# Shaping a nanobody against a Pinctada imbricata RNase H domain protein

The starting design is a nanobody whose CDR2 and CDR3 loops lie across a strand and neighbouring loops of its target, an RNase H type-1 domain-containing protein from Pinctada imbricata.

Target: MQALTGSLAFICKALPAGRAFCRRFYDSLSSASKPFHRIRITRELKEDIEIWLTFLENYNGSTPFPDPLWVPNNALCLASDSAGSFGCGVIFKNLWAYMSWPEEWSSDIRRDLTYLELVPVALAIHIWGESLQSSKIVMQVDNLAVVHILNNKTSKSPRVMSLLRPLLQNLLQFNIQLHCMHVPGYTNVIADAISRFQWDTFRQVAPHADFYPCQIPSQFWPSLSLL

Starting nanobody: QVQLQESGGGLVQAGGSLKLSCTASGLTFSRTPMGWFRQIARKKREFVASIDPTGRFTNYLDSVKGRFIISRDDAKNTLYLQMNSLKPEDTAVYYCAAQRYGAPSNDEENYHYWGQGTQVTVSS

Computed backbone of the complex, before any changes:
Amino acid sequence: MQALTGSLAFICKALPAGRAFCRRFYDSLSSASKPFHRIRITRELKEDIEIWLTFLENYNGSTPFPDPLWVPNNALCLASDSAGSFGCGVIFKNLWAYMSWPEEWSSDIRRDLTYLELVPVALAIHIWGESLQSSKIVMQVDNLAVVHILNNKTSKSPRVMSLLRPLLQNLLQFNIQLHCMHVPGYTNVIADAISRFQWDTFRQVAPHADFYPCQIPSQFWPSLSLL
Amino acid sequence: QVQLQESGGGLVQAGGSLKLSCTASGLTFSRTPMGWFRQIARKKREFVASIDPTGRFTNYLDSVKGRFIISRDDAKNTLYLQMNSLKPEDTAVYYCAAQRYGAPSNDEENYHYWGQGTQVTVSS
Repeated sequence: MQALTGSLAFICKALPAGRAFCRRFYDSLSSASKPFHRIRITRELKEDIEIWLTFLENYNGSTPFPDPLWVPNNALCLASDSAGSFGCGVIFKNLWAYMSWPEEWSSDIRRDLTYLELVPVALAIHIWGESLQSSKIVMQVDNLAVVHILNNKTSKSPRVMSLLRPLLQNLLQFNIQLHCMHVPGYTNVIADAISRFQWDTFRQVAPHADFYPCQIPSQFWPSLSLL
Repeated sequence: QVQLQESGGGLVQAGGSLKLSCTASGLTFSRTPMGWFRQIARKKREFVASIDPTGRFTNYLDSVKGRFIISRDDAKNTLYLQMNSLKPEDTAVYYCAAQRYGAPSNDEENYHYWGQGTQVTVSS
């Protein structure tokens, strides 16, 4: 366990997306008191190991690495926002999507603004990931914690990690390099209007957007329903 | 407990009209995306129409566009499907469906609550 985690930490310097799948190893190690202590392999830890095995089996030296001099490409910019009482929205050029929050979500989840604002980021990749294959994209959000989490590809929050892992798996599958950029909330007017279902305001601030939102493909909700 | 109850089915001649209703309870209807599906005998269930919580965004199966109109009345917690210019191939059991979250969808996997269905039979 310790030797494997050390090797993965070294690889994560070259491929930061791997940090999301190392968290459970670090958590397991922090609970061990001795080098030979047996570590219980949970279903979640097994899933992380299996993702790494798949990655290593397919690694050929051409896997995308983070560009330390990332420069935004305005043609590939998306914006997202969330509103705790309504839902979330995301926009990419003329394409947009929204969804409502589950009615049964507790107040704890609805007050977790970091988690709520990560949801539309995952949604955007779920909807448009195939069309964005092998590209560098910029996601504009007005939550600094989300910017930090997405750019560092890890979080201490188990709720956030339950969303972040599927997101990062999709980014790896589609060969997408995602950079998250903070924008002031008052400038994120289009995504804000979508997230609040303010359709008349939305038409005024984004007259270029399609009249109908994009359909949400199936299976997105199983990864969110773990909460 | 969420309950969806369809009504308004029956026998109608080709070219005729029917209006289906679906009364919902146990959910906040005004925040709930809704849809209609149908099952033709010995076939898998297919999407017919969907409507978002605000009533602003609707989708239709291509073969029913222009003939069917989905609508909602939030004061009565009721979903409607107005079916005009009915054809024998529209004969099916029609199901009301609700999403627990999300936006209107053509995919039945996105619908979490289902009614018992109402039979619509269109004679030639």

Numbering is sequential along each chain, and residues are the binder's unless assigned to the target. CDR2 meets an aromatic patch around target Tyr98 and Trp199, CDR3 reaches from target Ser100 to Ser218, and CDR1 touches target Glu103. All structures and binding effects here are computed and would need confirming by experiment.

## Round 1

Tyr101 rests against target Pro102 and Trp221. What does arginine in its place do to the strength of the complex?

It is predicted to weaken it. Arginine keeps those contacts and adds a salt bridge to target Glu104, but Asn106 loses its bond to target Gln215. A ring probably suits this nonpolar spot better.

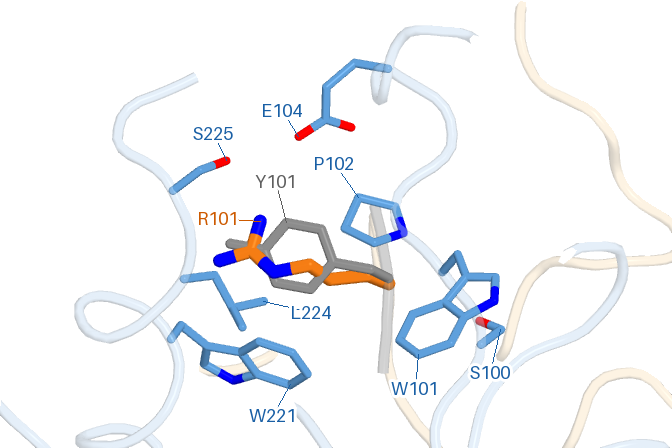
Arginine (orange) in place of Tyr101 (gray), near target Pro102, Glu104 and Trp221 (blue). Dashes in these pictures mark polar contacts in a single prediction; the discussion ignores those that don't recur across predictions.

## Round 2

Phe57 nestles among target Trp96, Tyr98, Trp199, Tyr212 and Pro213, while Ser105 grazes target Gln215 and Ile216. Do methionine in place of Phe57 and tyrosine in place of Ser105 make the binder stickier?

No, it is predicted to be far less sticky, and cannot be placed reliably. Losing the ring may be responsible, though neither substitution is tested alone.

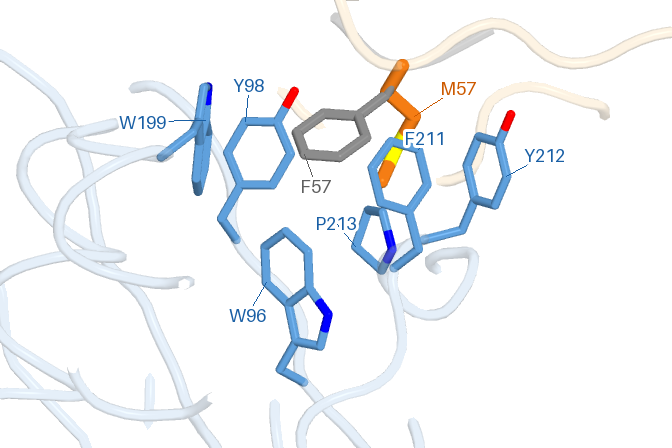
Methionine in place of Phe57, overlaid on the earlier pose near target Tyr98 and Trp199.

## Round 3

Asp107 hydrogen-bonds to target Ser218. Does tyrosine in its place leave binding intact?

No, it severely impairs predicted binding, and no dependable pose emerges. The ring may be too bulky here.

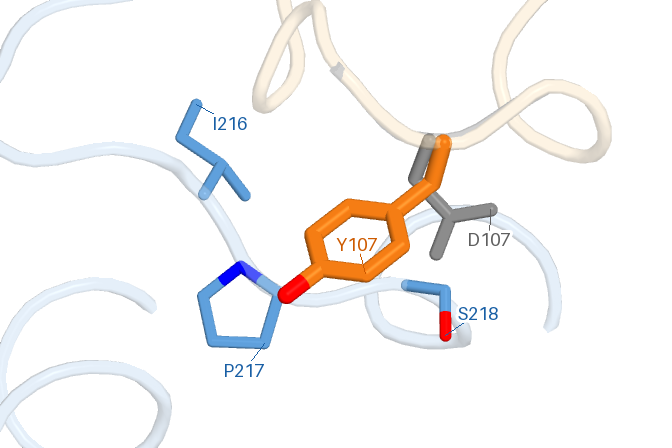
Tyrosine in place of Asp107, overlaid on the earlier pose near target Ser218.

## Round 4

Leu27 brushes target Glu103, and the backbones of Gly102 and Asn106 bond to target Ser100 and Gln215, respectively. Is binding diminished with phenylalanine in place of Leu27, isoleucine in place of Gly102 and leucine in place of Asn106?

Yes, computed binding falls sharply and the pose becomes uncertain. Branched isoleucine could obstruct the close backbone pairing that glycine allows, but its effect is not isolated.

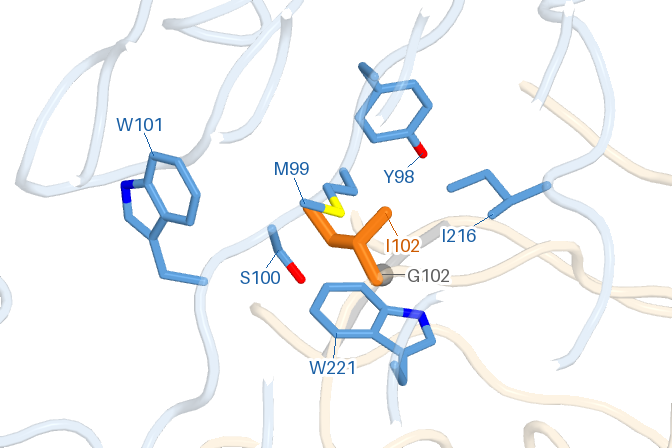
Isoleucine in place of Gly102, overlaid on the earlier pose near target Ser100.

## Round 5

His112 makes no lasting contact with the target. With aspartate in its place, would the binder hold on more firmly?

Yes, more firmly in the prediction, and this variant becomes the current lead. Aspartate has no steady partner either. The Pro104 backbone gains a bond to target Gln215 while Thr54 loses its bond to target Trp199, so the contacts do not clearly explain the gain.

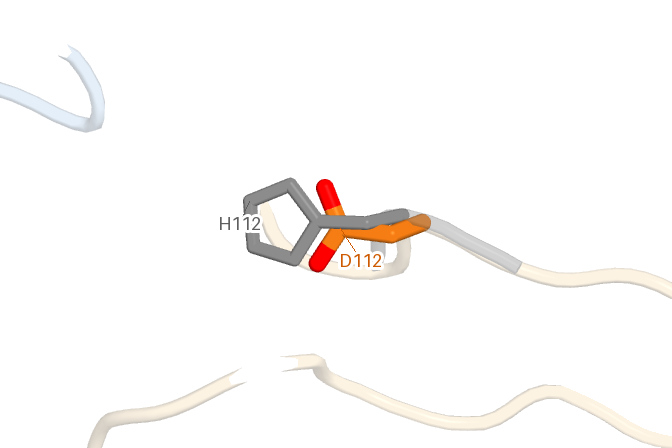
Aspartate in place of His112, with no target residue close enough to draw.

## Round 6

Arg56 leans on target Trp199 and pairs with target Asp200, Phe57 fills the aromatic patch, and Arg100 pairs with target Glu104. Is a variant with proline in place of Arg56, leucine in place of Phe57 and lysine in place of Arg100 worse at binding than the current lead?

Yes, it is modelled as far worse. Lysine preserves its salt bridge, but proline loses contact and leucine reaches only target Tyr98 and Pro213. The reduced CDR2 contact is a likely cause.

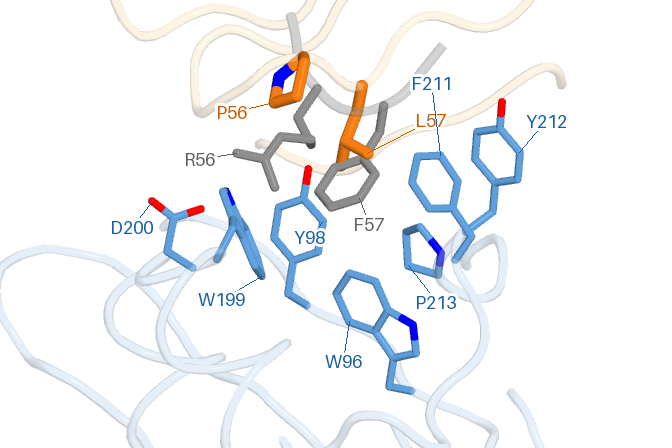
Proline and leucine in place of Arg56 and Phe57, near target Tyr98, Trp199 and Asp200.

## Round 7

Pro33 has no steady partner, whereas Arg56 engages target Trp199 and Asp200. What do asparagine in place of Pro33 and tyrosine in place of Arg56 do to the complex?

They are expected to weaken it. Asparagine bonds to target Tyr98 and tyrosine lies against target Trp199 and Phe211, but these gains may not repay the lost salt bridge.

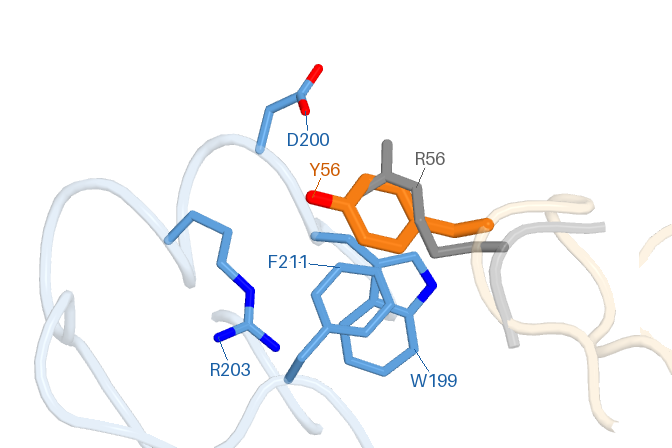
Tyrosine in place of Arg56, near target Trp199, Asp200 and Phe211.

## Round 8

Asn106 sits against target Gln215 and makes a backbone bond with it. Does aspartate in its place make the binder stickier?

No, it is predicted to be less sticky. Aspartate only skims that glutamine, and Asp107 and Glu109 lose their bonds to target Ser218. Extra charge may unsettle this version of an already acidic loop.

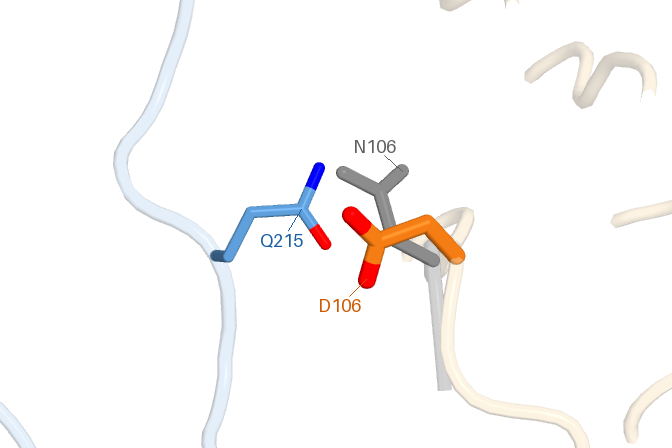
Aspartate in place of Asn106, beside target Gln215.

## Round 9

Tyr101 contacts target Met99, Pro102 and Trp221, Gly102 pairs with target Ser100, and Asn106 meets target Gln215. Do tryptophan in place of Tyr101, arginine in place of Gly102 and aspartate in place of Asn106 leave binding intact?

No, predicted binding suffers greatly. Tryptophan extends to target Trp105 and Leu224, aspartate bonds to target Gln215, and arginine pairs with target Glu103. However, arginine also approaches the like-charged target Arg110, and the backbone-to-backbone bond with target Ser100 disappears, perhaps outweighing the gains.

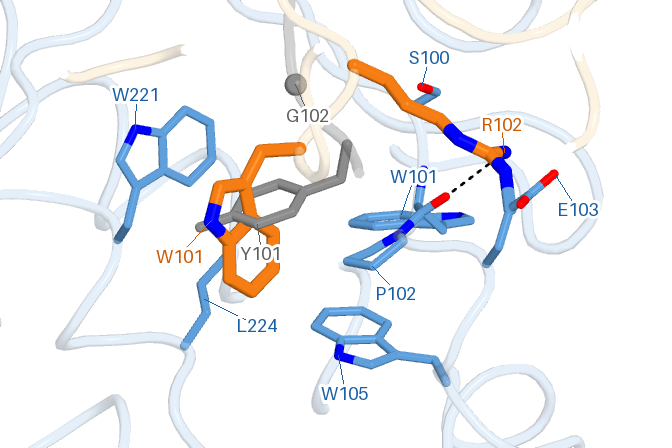
Tryptophan and arginine in place of Tyr101 and Gly102, near target Ser100, Glu103 and Trp221.

## Round 10

Thr28 hydrogen-bonds to target Glu103. Is binding diminished with aspartate in its place?

Yes, computed binding declines. Aspartate manages only a backbone bond to that glutamate, and their negative charges probably repel.

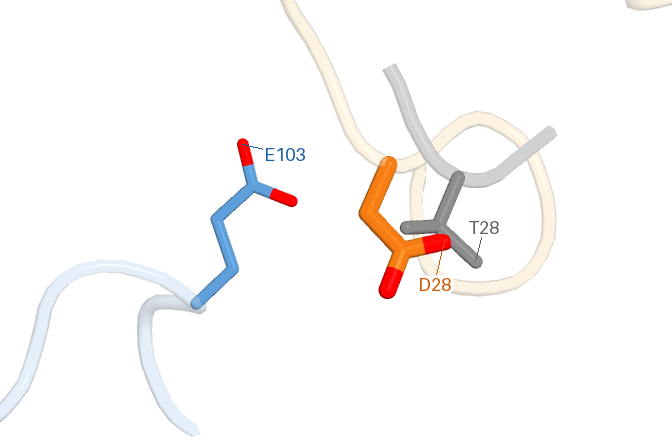
Aspartate in place of Thr28, beside target Glu103.

## Round 11

Gly102 pairs with target Ser100, and Ser105 scarcely reaches target Gln215. With leucine in place of each, would the binder hold on more firmly?

No, its predicted hold is far weaker. The pose shifts, and Leu102 leaves target Ser100 for target Tyr98, Ile216 and Trp221. This again suggests that the backbone pairing leaves little room for a side chain, although Leu105 may contribute.

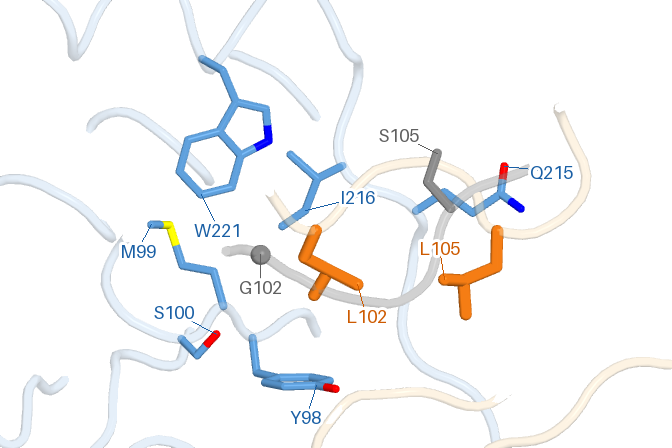
Leucines in place of Gly102 and Ser105, near target Tyr98, Ser100 and Ile216.

## Round 12

Thr32 lacks a stable contact, while Pro104 and Asn106 make backbone bonds to target Gln215. Is a variant with tyrosine in place of Thr32, phenylalanine in place of Pro104 and aspartate in place of Asn106 worse at binding than the current lead?

No, it is predicted to be better, and all three substitutions carry forward. Tyrosine lies against target Glu103 and hydrogen-bonds to it, phenylalanine meets target Pro213, and aspartate keeps the backbone bond. Since Asp106 alone is unfavorable, the new rings probably offset its cost or change its surroundings.

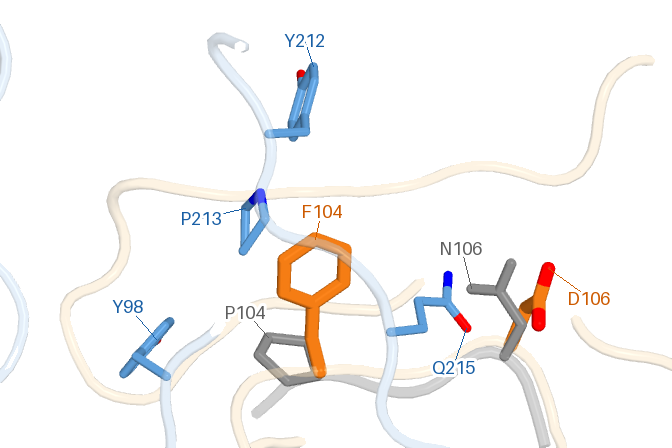
Phenylalanine and aspartate in place of Pro104 and Asn106, near target Pro213 and Gln215.

## Round 13

Leu27 grazes target Glu103, while Asn110 touches target Ser218 and hydrogen-bonds to target Ile216 and Trp221. What do tyrosine in place of Leu27 and valine in place of Asn110 do to the strength of the complex?

They greatly weaken the modelled complex. Tyrosine settles against target Glu103, but Thr28 loses its bonds there. Valine touches target Trp221 without asparagine's hydrogen bonds. Either loss could matter.

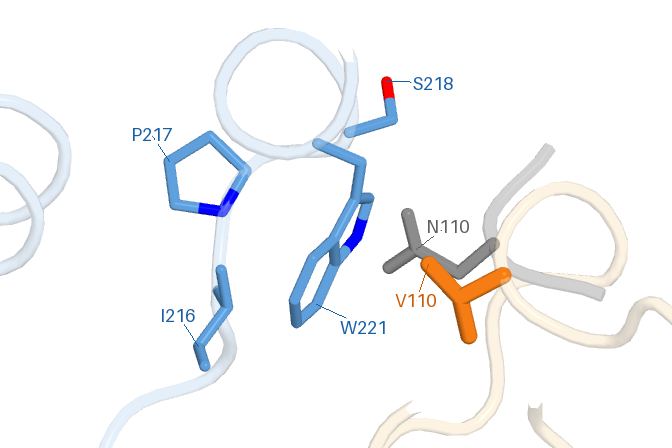
Valine in place of Asn110, near target Ile216, Ser218 and Trp221.

## Round 14

Pro33 makes no steady contact, and Pro53 just brushes target Tyr98 and Ser100. Do serine in place of Pro33 and phenylalanine in place of Pro53 make the binder stickier?

Yes, it is predicted to be stickier, and both are kept. Serine finds no lasting partner, while phenylalanine presses against target Tyr98, Ser100 and Phe197. Fuller coverage of the aromatic patch may help, though the two effects are not separated.

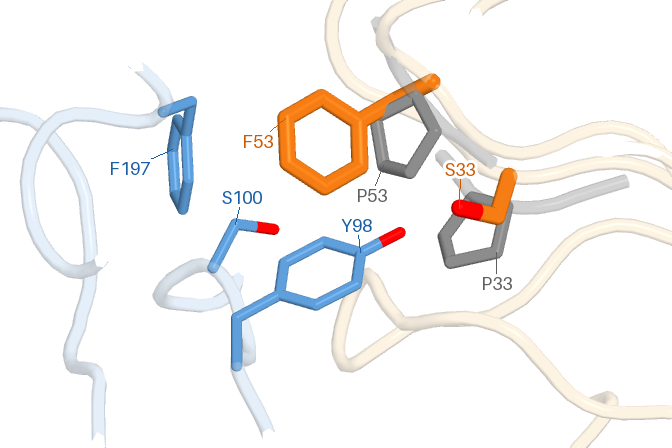
Serine and phenylalanine in place of Pro33 and Pro53, with target Tyr98, Ser100 and Phe197.

## What this target wants

The best design comes from round 14 and is predicted to bind far better than the start. It carries Tyr32, Ser33, Phe53, Phe104, Asp106 and Asp112.

Final nanobody: QVQLQESGGGLVQAGGSLKLSCTASGLTFSRYSMGWFRQIARKKREFVASIDFTGRFTNYLDSVKGRFIISRDDAKNTLYLQMNSLKPEDTAVYYCAAQRYGAFSDDEENYDYWGQGTQVTVSS

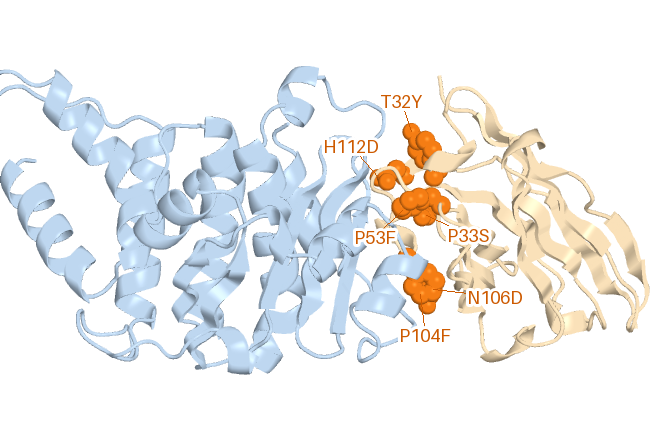
The final complex, with the target pale blue, the binder pale orange and substituted side chains as orange spheres.

The predictions favor aromatic rings at binder positions 53, 57 and 104 around target Tyr98, and tyrosine at 101 against target Pro102 and Trp221. They also favor glycine at 102 for backbone pairing with target Ser100. Among polar contacts, they favor Thr28 and Tyr32 beside target Glu103, Arg56 and Arg100 opposite target Asp200 and Glu104, and Asn110 bonding to target Ile216 and Trp221. Many of these preferences are inferred from combined substitutions.

They disfavor aspartate at 28, arginine at 101, bulk at 102 or 107, and added contacts that come at the expense of the backbone pairing or the salt bridge to target Asp200.